# Nanobody design against UPF0235 protein COU98_01365

A loop phenylalanine near the C-terminus was the most distinctive residue of the site on the target, UPF0235 protein COU98_01365 from the bacterial candidate phyla.

Target sequence: MRIFVTAKPDAKQEKIERIDENHFIVWVKEPPIKGKANQAIIKALADFFNLPKSAIQIISGFTSKQKTVEIKCFKMENK

Starting nanobody: QVQLVESGGGLVQAGDSLRLSCAASGRYSSVAAMGWFRQAPGKERERVASILLHEGPADYADSVKGRFTISRDNAKRTLYLQMNTLKPEDTAVYYCAALTYGNAIYWGQGTQVTVSS

Predicted structure:
């Protein structure tokens, strides 16, 4: 399952806002340096969806504000 | 463990709509995601739609996008599949599935959907 994330690093507060069916804006306090913002985004999404961090993976846009994130569910059914 | 019971299947005409329901019981709090799968005769079971139970992004097979809608009612522990603009190719046994945080998958017994031209 894939969602689109617009990242807002260096924010005053951590926040998640759903802007359409599969598109989320994610504010994190961490800077966009050495993966700190990306790790914070993964944690924020995991908490928001009530999933372990291991279920959340950034699959594209690692250095971009526009990211594609994979949420791992029902993966065994595709085999 | 989680028990799933599907209902709402039947025989309909091409172009009709049908709504499937899946009642969940047991350890519902252990369920992270639910989905609808289908199996036509002589074909492998395929994913139709899935949803995360908490804050619920949904995902659809390409063959059903724009026609089918997955939804849920957590208070009733019920998953739905609204199937619009049904085609003969949608004829299958439809299964409800639940994925737990421990990666166990539970299945219902299935409900038949038959779409005649």
């Amino acid at each position: 399952m894939r969602i689109f994330v617009t990242a807002k690093p260096d924010a005053k507060q951590e926040k998640i806002e759903r802007i359409d069916e599969n598109h989320f804006i994610v504010w994190v306090k961490e800077p966009p340096i050495k993966g700190k913002a990306n790790q914070a985004i993964i944690k924020a999404l995991a908490d928001f969806f009530n999933l372990p961090k291991s279920a959340i993976q950034i699959i594209s846009g690692f250095t971009s504000k526009q990211k594609t994130v994979e949420i791992k569910c029902f993966k065994m059914e595709n085999k | 463990q989680v028990q799933l019971v599907e209902s709402g299947g039947g025989l309909v005409q091409a172009g009709d709509s049908l709504r499937l329901s899946c009642a969940a019981s047991g350890r519902y709090s252990s369920v992270a995601a639910m989905g609808w799968f289908r199996q036509a005769p002589g074909k492998e079971r395929e994913r139709v739609a899935s949803i995360l139970l908490h804050e619920g992004p949904a995902d659809y097979a390409d063959s059903v996008k724009g026609r089918f809608t997955i939804s849920r009612d957590n208070a009733k522990r019920t998953l739905y599949l609204q199937m619009n603009t049904l085609k003969p190719e949608d004829t299958a046994v439809y299964y409800c599935a639940a994925l737990t945080y421990g990666n166990a998958i539970y299945w219902g017994q299935g409900t038949q959907v038959t779409v005649s031209s």

In the starting model, target Phe74 lay among binder Ala33, Phe37, Ser50, Ala97 and Leu99, while CDR2 covered a patch around target Met1 and Phe49. Numbering runs sequentially along each chain and follows no antibody scheme. All structures and outcomes here came from computed predictions, with no affinity measured.

## 1. Gly35Tyr/Tyr101Leu

Gly35 in CDR1 grazed target Phe74, while Tyr101 in CDR3 hydrogen-bonded to target Asn50 and rested on Leu51. Swapped into the starting design, the pair severely impaired predicted binding. No reliable pose emerged. Tyrosine may have crowded the space beside Phe74, and the leucine side chain could not hydrogen-bond, but these effects were not separated.

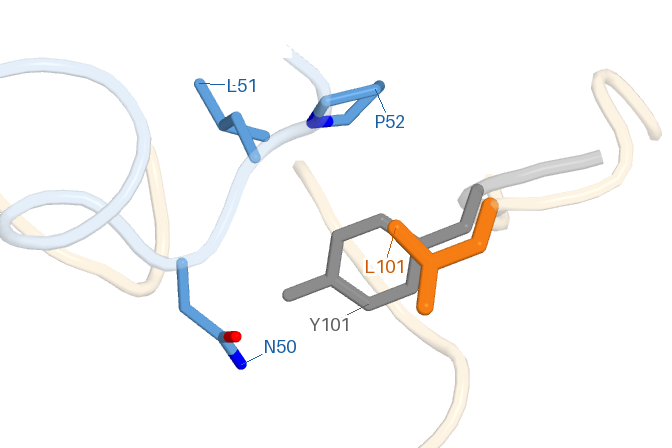
Tyr101Leu is overlaid on the earlier pose, with the old side chain gray, the new one orange, and target Asn50, Leu51 and Pro52 blue. Each close-up shows one of several predicted models, with close polar atoms joined by dashes; the discussion ignores those that don't recur across predictions.

## 2. Ala58Thr/Asp59Tyr

In CDR2, the Ala58 backbone hydrogen-bonded to target Asn22, and Asp59 lay against target Met1. With these mutations in place, the modelled engagement was far worse than at the start. The nanobody could not be placed with confidence. An aromatic ring may have been too bulky beside Met1, although the threonine could also have contributed.

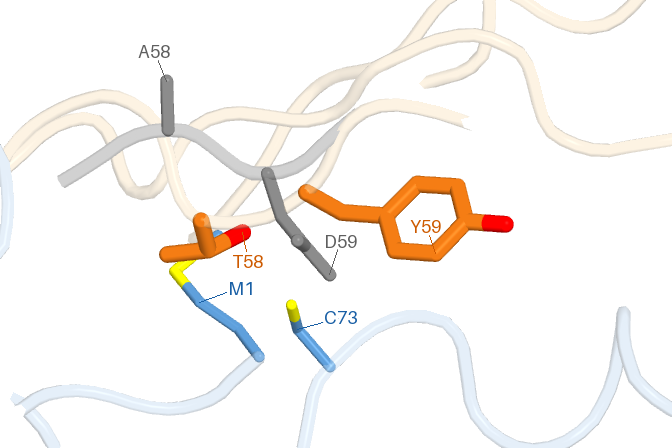
Ala58Thr/Asp59Tyr is superimposed on the earlier pose near target Met1 and Cys73.

## 3. Leu53Ile/His54Glu

Leu53 in CDR2 had no lasting contact, whereas His54 hydrogen-bonded to the backbone of target Phe48 and touched Phe49 and Asn50. The variant was expected to bind far more weakly than the starting design. Its pose was uncertain. One possible cause was the added negative charge near target Asp47.

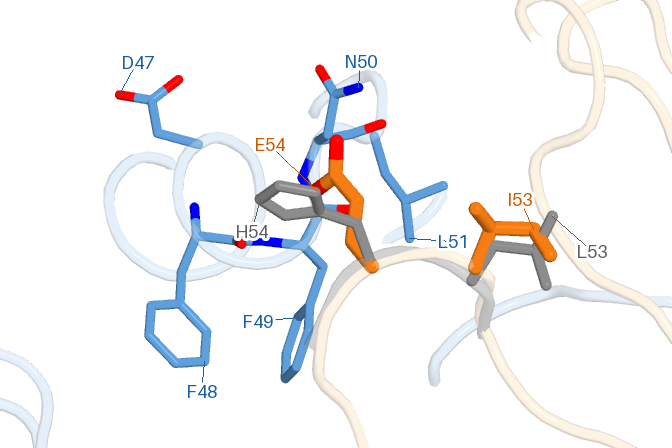
Leu53Ile/His54Glu is laid onto the earlier pose beside target Asp47 through Leu51.

## 4. Gly56Asp/Asp59Met

Gly56 in CDR2 only brushed target Arg18, and Asp59 contacted target Met1. Introducing the two mutations sharply reduced predicted binding, so the starting sequence remained the working design. There was no dependable complex to inspect. Glycine permits backbone angles that other residues resist, so replacing it may have distorted the CDR2 turn.

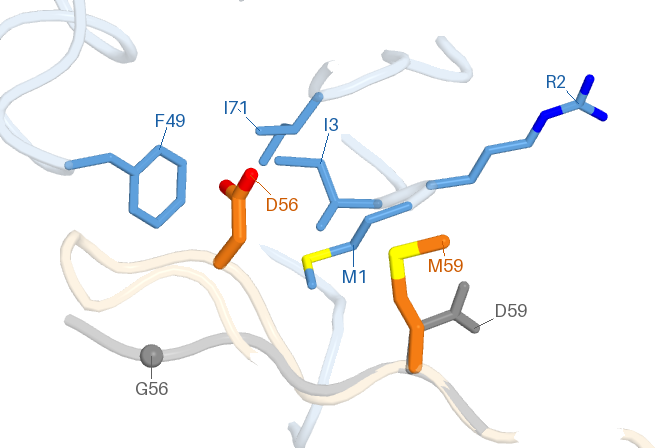
Gly56Asp/Asp59Met is shown on the earlier pose with target Met1, Ile3, Phe49 and Ile71.

## 5. Ala33Ile/Leu99Glu

Ala33 in CDR1 touched target Phe74, and Leu99 in CDR3 touched target Cys73 and Phe74. With both replaced, the target was predicted to be engaged far better, and this variant became the working design.

Ile33 reached target Phe74, Met76 and Glu77. Glu99 lay along target Phe74 and Lys75 and hydrogen-bonded to the backbone of Lys75 and Met76. Binder Arg47 gained a salt bridge, and Ser50 a hydrogen bond, with target Glu77. Phe74 also met binder Ala32 but parted from Phe37, Ser50 and Ala97. The larger hydrophobic side chain and a carboxylate suited to exposed backbone amides may both have helped.

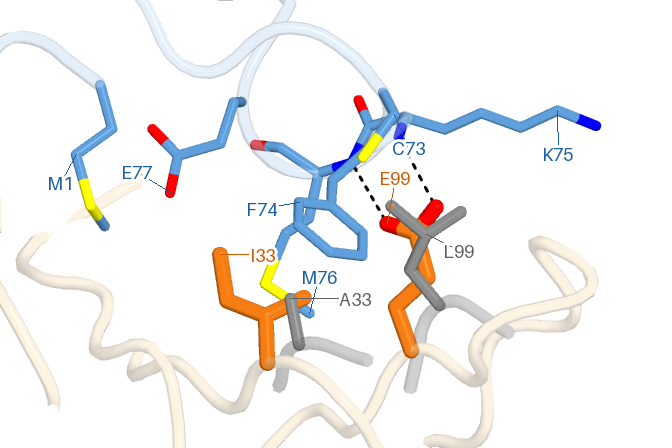
Ala33Ile/Leu99Glu appears with target Met1 and Cys73 through Glu77.

## 6. Ala58Asp/Tyr101Ser

Ala58 touched target Glu21 and bonded through its backbone to Asn22, while Tyr101 hydrogen-bonded to target Asn50 and leaned on Leu51. The variant's expected binding was on par with the working design, and it was not adopted.

Asp58 scarcely reached target Met1, and Ser101 touched target Asn50. The pose shifted: binder Ile33 traded target Met76 and Glu77 for Leu51 and Cys73, and binder Phe37 replaced Ala32 against Phe74. This repacking may have offset the lost hydrogen bonds.

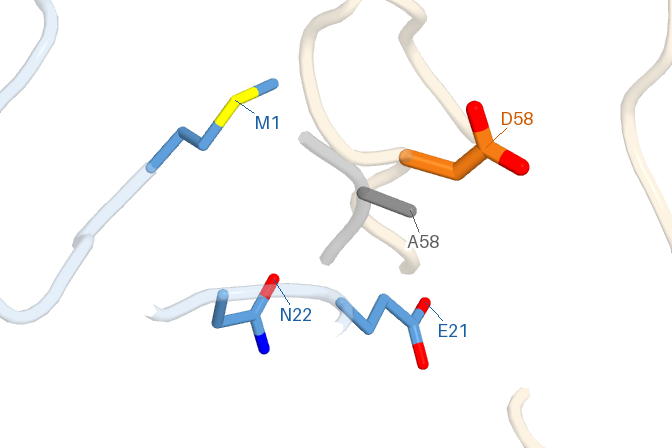
Ala58Asp is drawn with target Met1, Glu21 and Asn22.

## 7. Pro57Trp/Glu99Ile

Pro57 in CDR2 sat against target Met1, Ile3 and Phe49, and Glu99 held the backbone of target Lys75 and Met76. Swapped into the working design, the mutations greatly impaired computed binding. No trustworthy pose resulted. Tryptophan may have overfilled the space occupied by the compact proline, while isoleucine had no carboxylate to offer the target backbone.

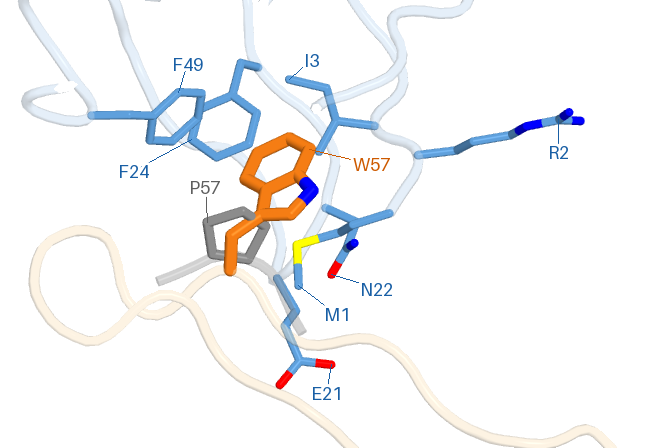
Pro57Trp is overlaid on the earlier pose among target Met1, Ile3, Phe24 and Phe49.

## 8. Glu99Val/Asn103Val

Both original CDR3 residues hydrogen-bonded to the target backbone, Glu99 at Lys75 and Met76, and Asn103 at Cys73. With two valines in place, predicted engagement was far worse than for the working design. The model settled on no clear arrangement. Losing both polar side chains plausibly released this target loop, although neither loss was tested alone.

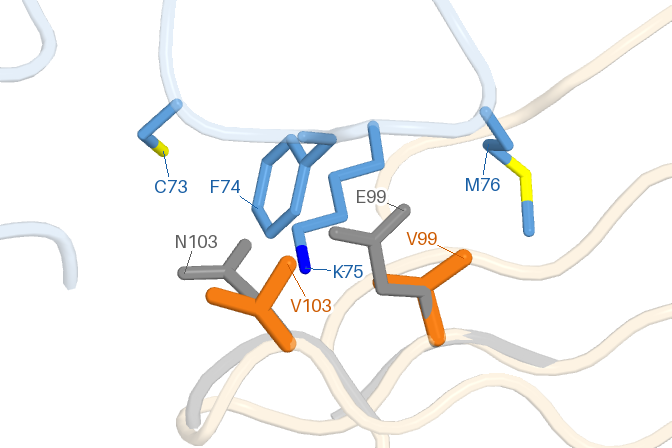
Glu99Val/Asn103Val is superimposed on the earlier pose beside target Cys73 through Met76.

## 9. Ala32Val/Ser50Asn

Ala32 in CDR1 contacted target Phe74, and Ser50 in CDR2 hydrogen-bonded to target Glu77. The variant was predicted to bind more strongly than the working design, and both mutations were carried forward.

Val32 met target Leu51, and binder Asn50 settled against target Cys73 and Phe74. Ile33 moved from target Met76 and Glu77 to Leu51 and Cys73, binder Phe37 regained Phe74, and binder Arg47 lost its salt bridge. Closer packing around these nonpolar target residues apparently outweighed the polar links to Glu77.

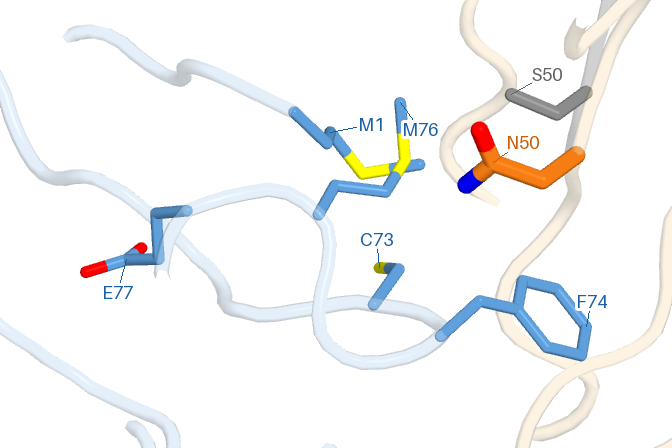
Ser50Asn is shown with target Met1, Cys73, Phe74, Met76 and Glu77.

## 10. His54Arg/Glu55Arg

In CDR2, His54 touched target Phe49 and Asn50, while Glu55 lay on target Phe48 and Phe49 and bonded through its backbone to Arg18. With the arginines in place, modelled engagement improved, and the variant became the working design.

Each arginine kept its predecessor's packing partners, and the Arg18 bond disappeared, so the contacts did not explain the gain. A more positive loop may have suited nearby acidic residues such as target Asp47, though neither arginine formed a salt bridge.

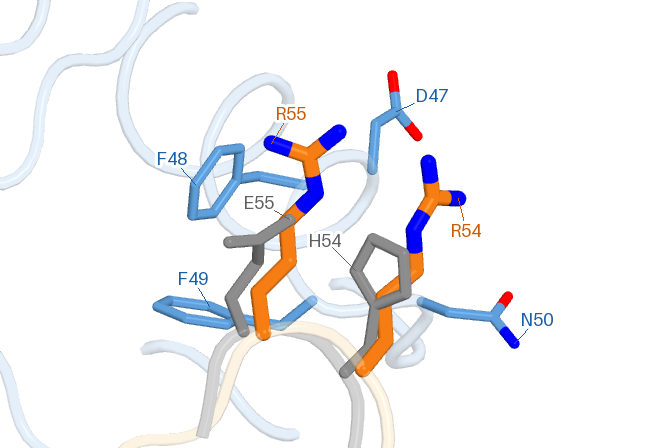
His54Arg/Glu55Arg appears beside target Asp47, Phe48, Phe49 and Asn50.

## 11. Leu52Ile/Arg54Gln

Leu52 in CDR2 nestled among target Met1, Phe49, Leu51 and Ile71, and Arg54 touched target Phe49 and Asn50. Swapping in the pair left predicted binding about the same, and the working design was kept.

Ile52 reached the same hydrophobic cluster. Gln54 retained the arginine's partners and added a hydrogen bond to the backbone of target Phe48, while binder Asn50 lost target Cys73. The largely preserved packing probably accounted for the even result.

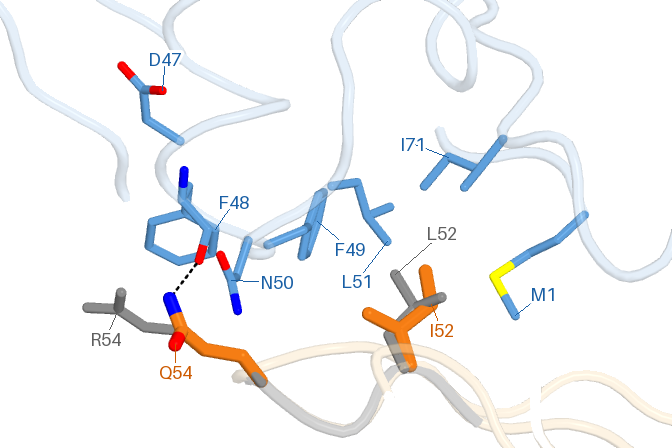
Leu52Ile/Arg54Gln is drawn with target Met1, Asp47 through Leu51, and Ile71.

## 12. Tyr101Asn/Ile105Tyr

In CDR3, Tyr101 now spanned target Asn50, Leu51 and Pro52, and Ile105 flanked target Phe74. The variant was expected to bind more weakly than the working design and was set aside.

Asn101 only skimmed Pro52, while Tyr105 still contacted Phe74. Lost ring packing at 101 was a plausible cause, but serine had been tolerated there in an earlier background, so the bulkier residue at 105 may also have mattered.

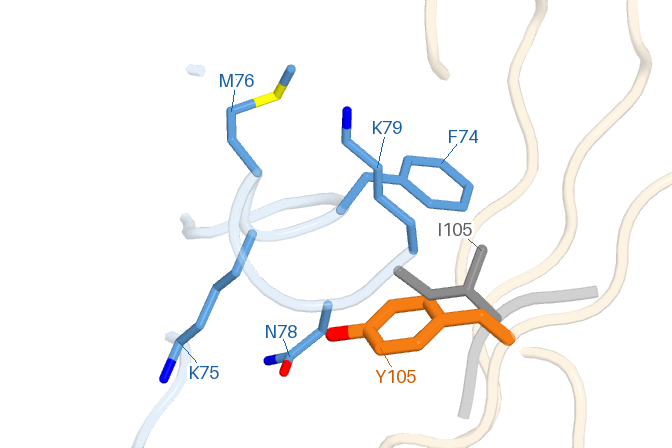
Ile105Tyr is shown near target Phe74, Lys75, Met76, Asn78 and Lys79.

## 13. Leu52Lys/Arg55Ile

Leu52 occupied the cluster of target Met1, Phe49, Leu51 and Ile71, and Arg55 lay across target Phe48 and Phe49. Placed in the working design, these mutations drastically weakened computed binding. No convincing pose was found. Burying a charged lysine among nonpolar side chains seemed the likeliest cause, though Ile55 could not be excluded.

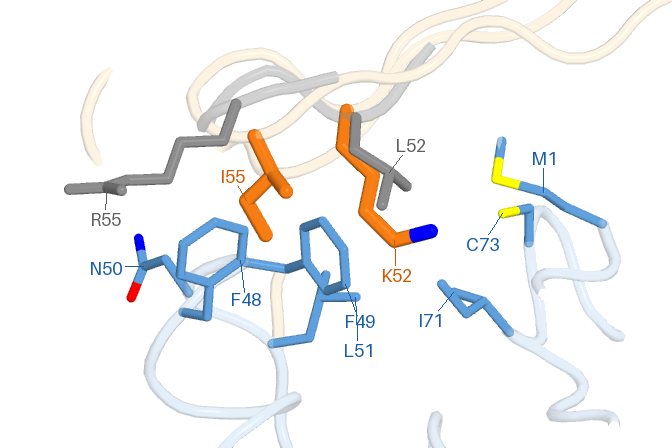
Leu52Lys/Arg55Ile is laid onto the earlier pose with target Met1, Phe48, Phe49, Leu51 and Ile71.

## 14. Gly35Leu/Gly56Ala

The two glycines made only marginal contact, Gly35 with target Phe74 and Gly56 with target Arg18. With both replaced, the target was predicted to be engaged far worse than by the working design. The binding orientation was unresolved. As in variants 1 and 4, added side chains may have taken up needed space or strained the nanobody's backbone.

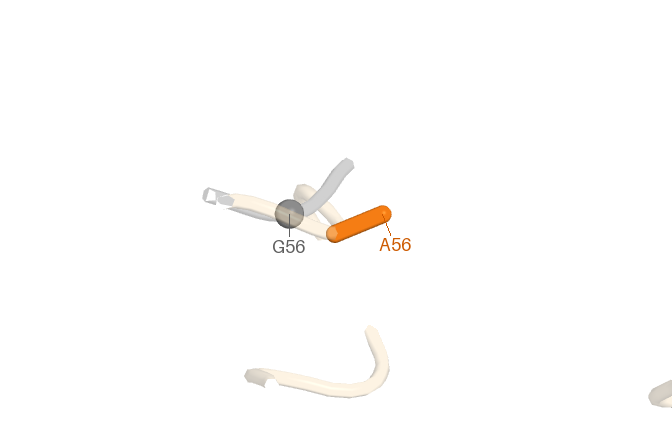
Gly56Ala is overlaid on the earlier pose, with no target residue near enough to draw.

## 15. Ile33Thr/Ile105Leu

Ile33 bridged target Leu51, Cys73 and Phe74, and Ile105 touched Phe74. The variant's predicted binding fell below that of the working design.

Thr33 kept Cys73 and Phe74 but lost Leu51, and binder Asn50 slipped off Cys73. Leu105 retained Phe74 and added target Glu77. The losses suggested that the smaller, more polar threonine filled this hydrophobic surface less well, although its effect was not isolated.

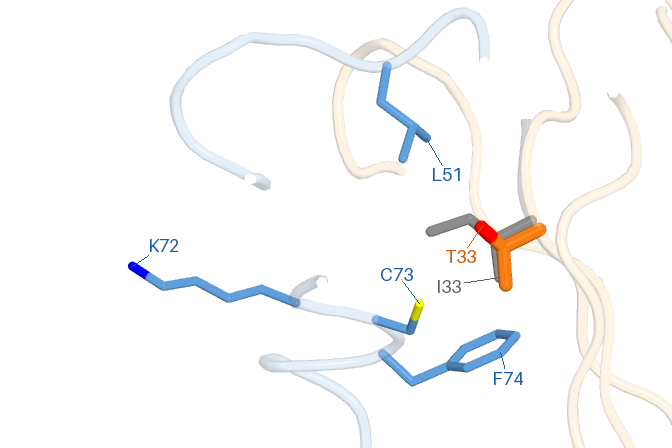
Ile33Thr appears with target Leu51, Lys72, Cys73 and Phe74.

## 16. Val32Thr/Arg55Pro

Val32 rested on target Leu51, and Arg55 on target Phe48 and Phe49. Swapped into the working design, the pair impaired predicted binding and was not kept.

Thr32 still touched Leu51. Pro55 kept both phenylalanines, added target Arg18 and Phe24, and made a backbone hydrogen bond to Arg18, but binder Arg54 lost target Phe49 and Asn50. Proline may have reshaped the loop at its neighbour's expense, while threonine brought a hydroxyl to a nonpolar contact.

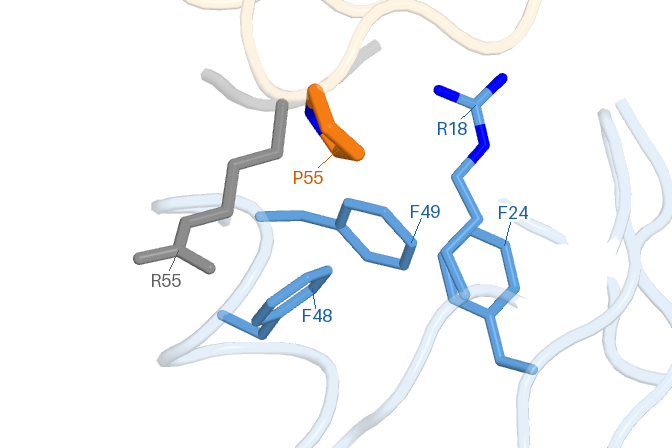
Arg55Pro is drawn with target Arg18, Phe24, Phe48 and Phe49.

## What the predictions favored

The best design was variant 10, carrying Ala32Val/Ala33Ile/Ser50Asn/His54Arg/Glu55Arg/Leu99Glu. Its interface was modelled with confidence, and its predicted binding was far better than the starting design's.

Final sequence: QVQLVESGGGLVQAGDSLRLSCAASGRYSSVVIMGWFRQAPGKERERVANILLRRGPADYADSVKGRFTISRDNAKRTLYLQMNTLKPEDTAVYYCAAETYGNAIYWGQGTQVTVSS

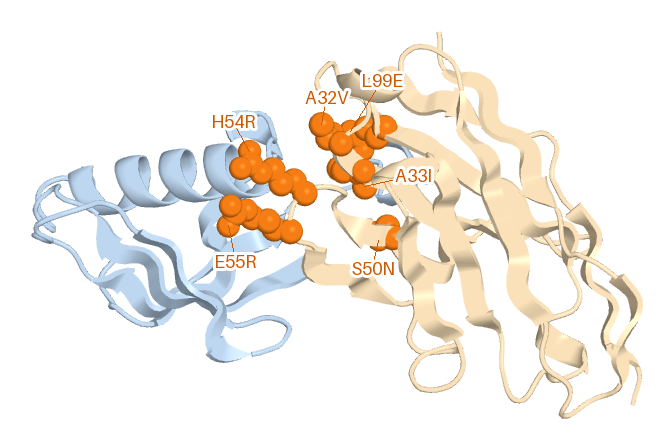
The whole final complex is shown with the target pale blue, the binder pale orange, and side chains that differ from the start as orange spheres.

The predictions favored covering two adjoining hydrophobic areas of the target. Target Phe74 was enclosed by binder Ile33, Phe37, Asn50, Ala97 and Ile105, with Glu99 supplying a polar partner for the loop backbone. Binder Val32 and Tyr101 extended the packing over target Leu51. The patch around target Met1 and Phe49 suited an aliphatic leucine or isoleucine at binder position 52, together with compact Pro57 and Asp59. At its edge, the preferred binder side chains were long and polar: arginine or glutamine at 54, and arginine at 55.

Because every mutation came paired with another, the cautions about single binder positions remained inferences. The predictions disfavored replacing Gly35, Gly56 or Asp59, and putting a charge at 52, an acid at 54, proline at 55 or a bulky ring at 57. They also favored keeping positions 32 and 33 hydrophobic and avoiding valine or isoleucine in place of Glu99.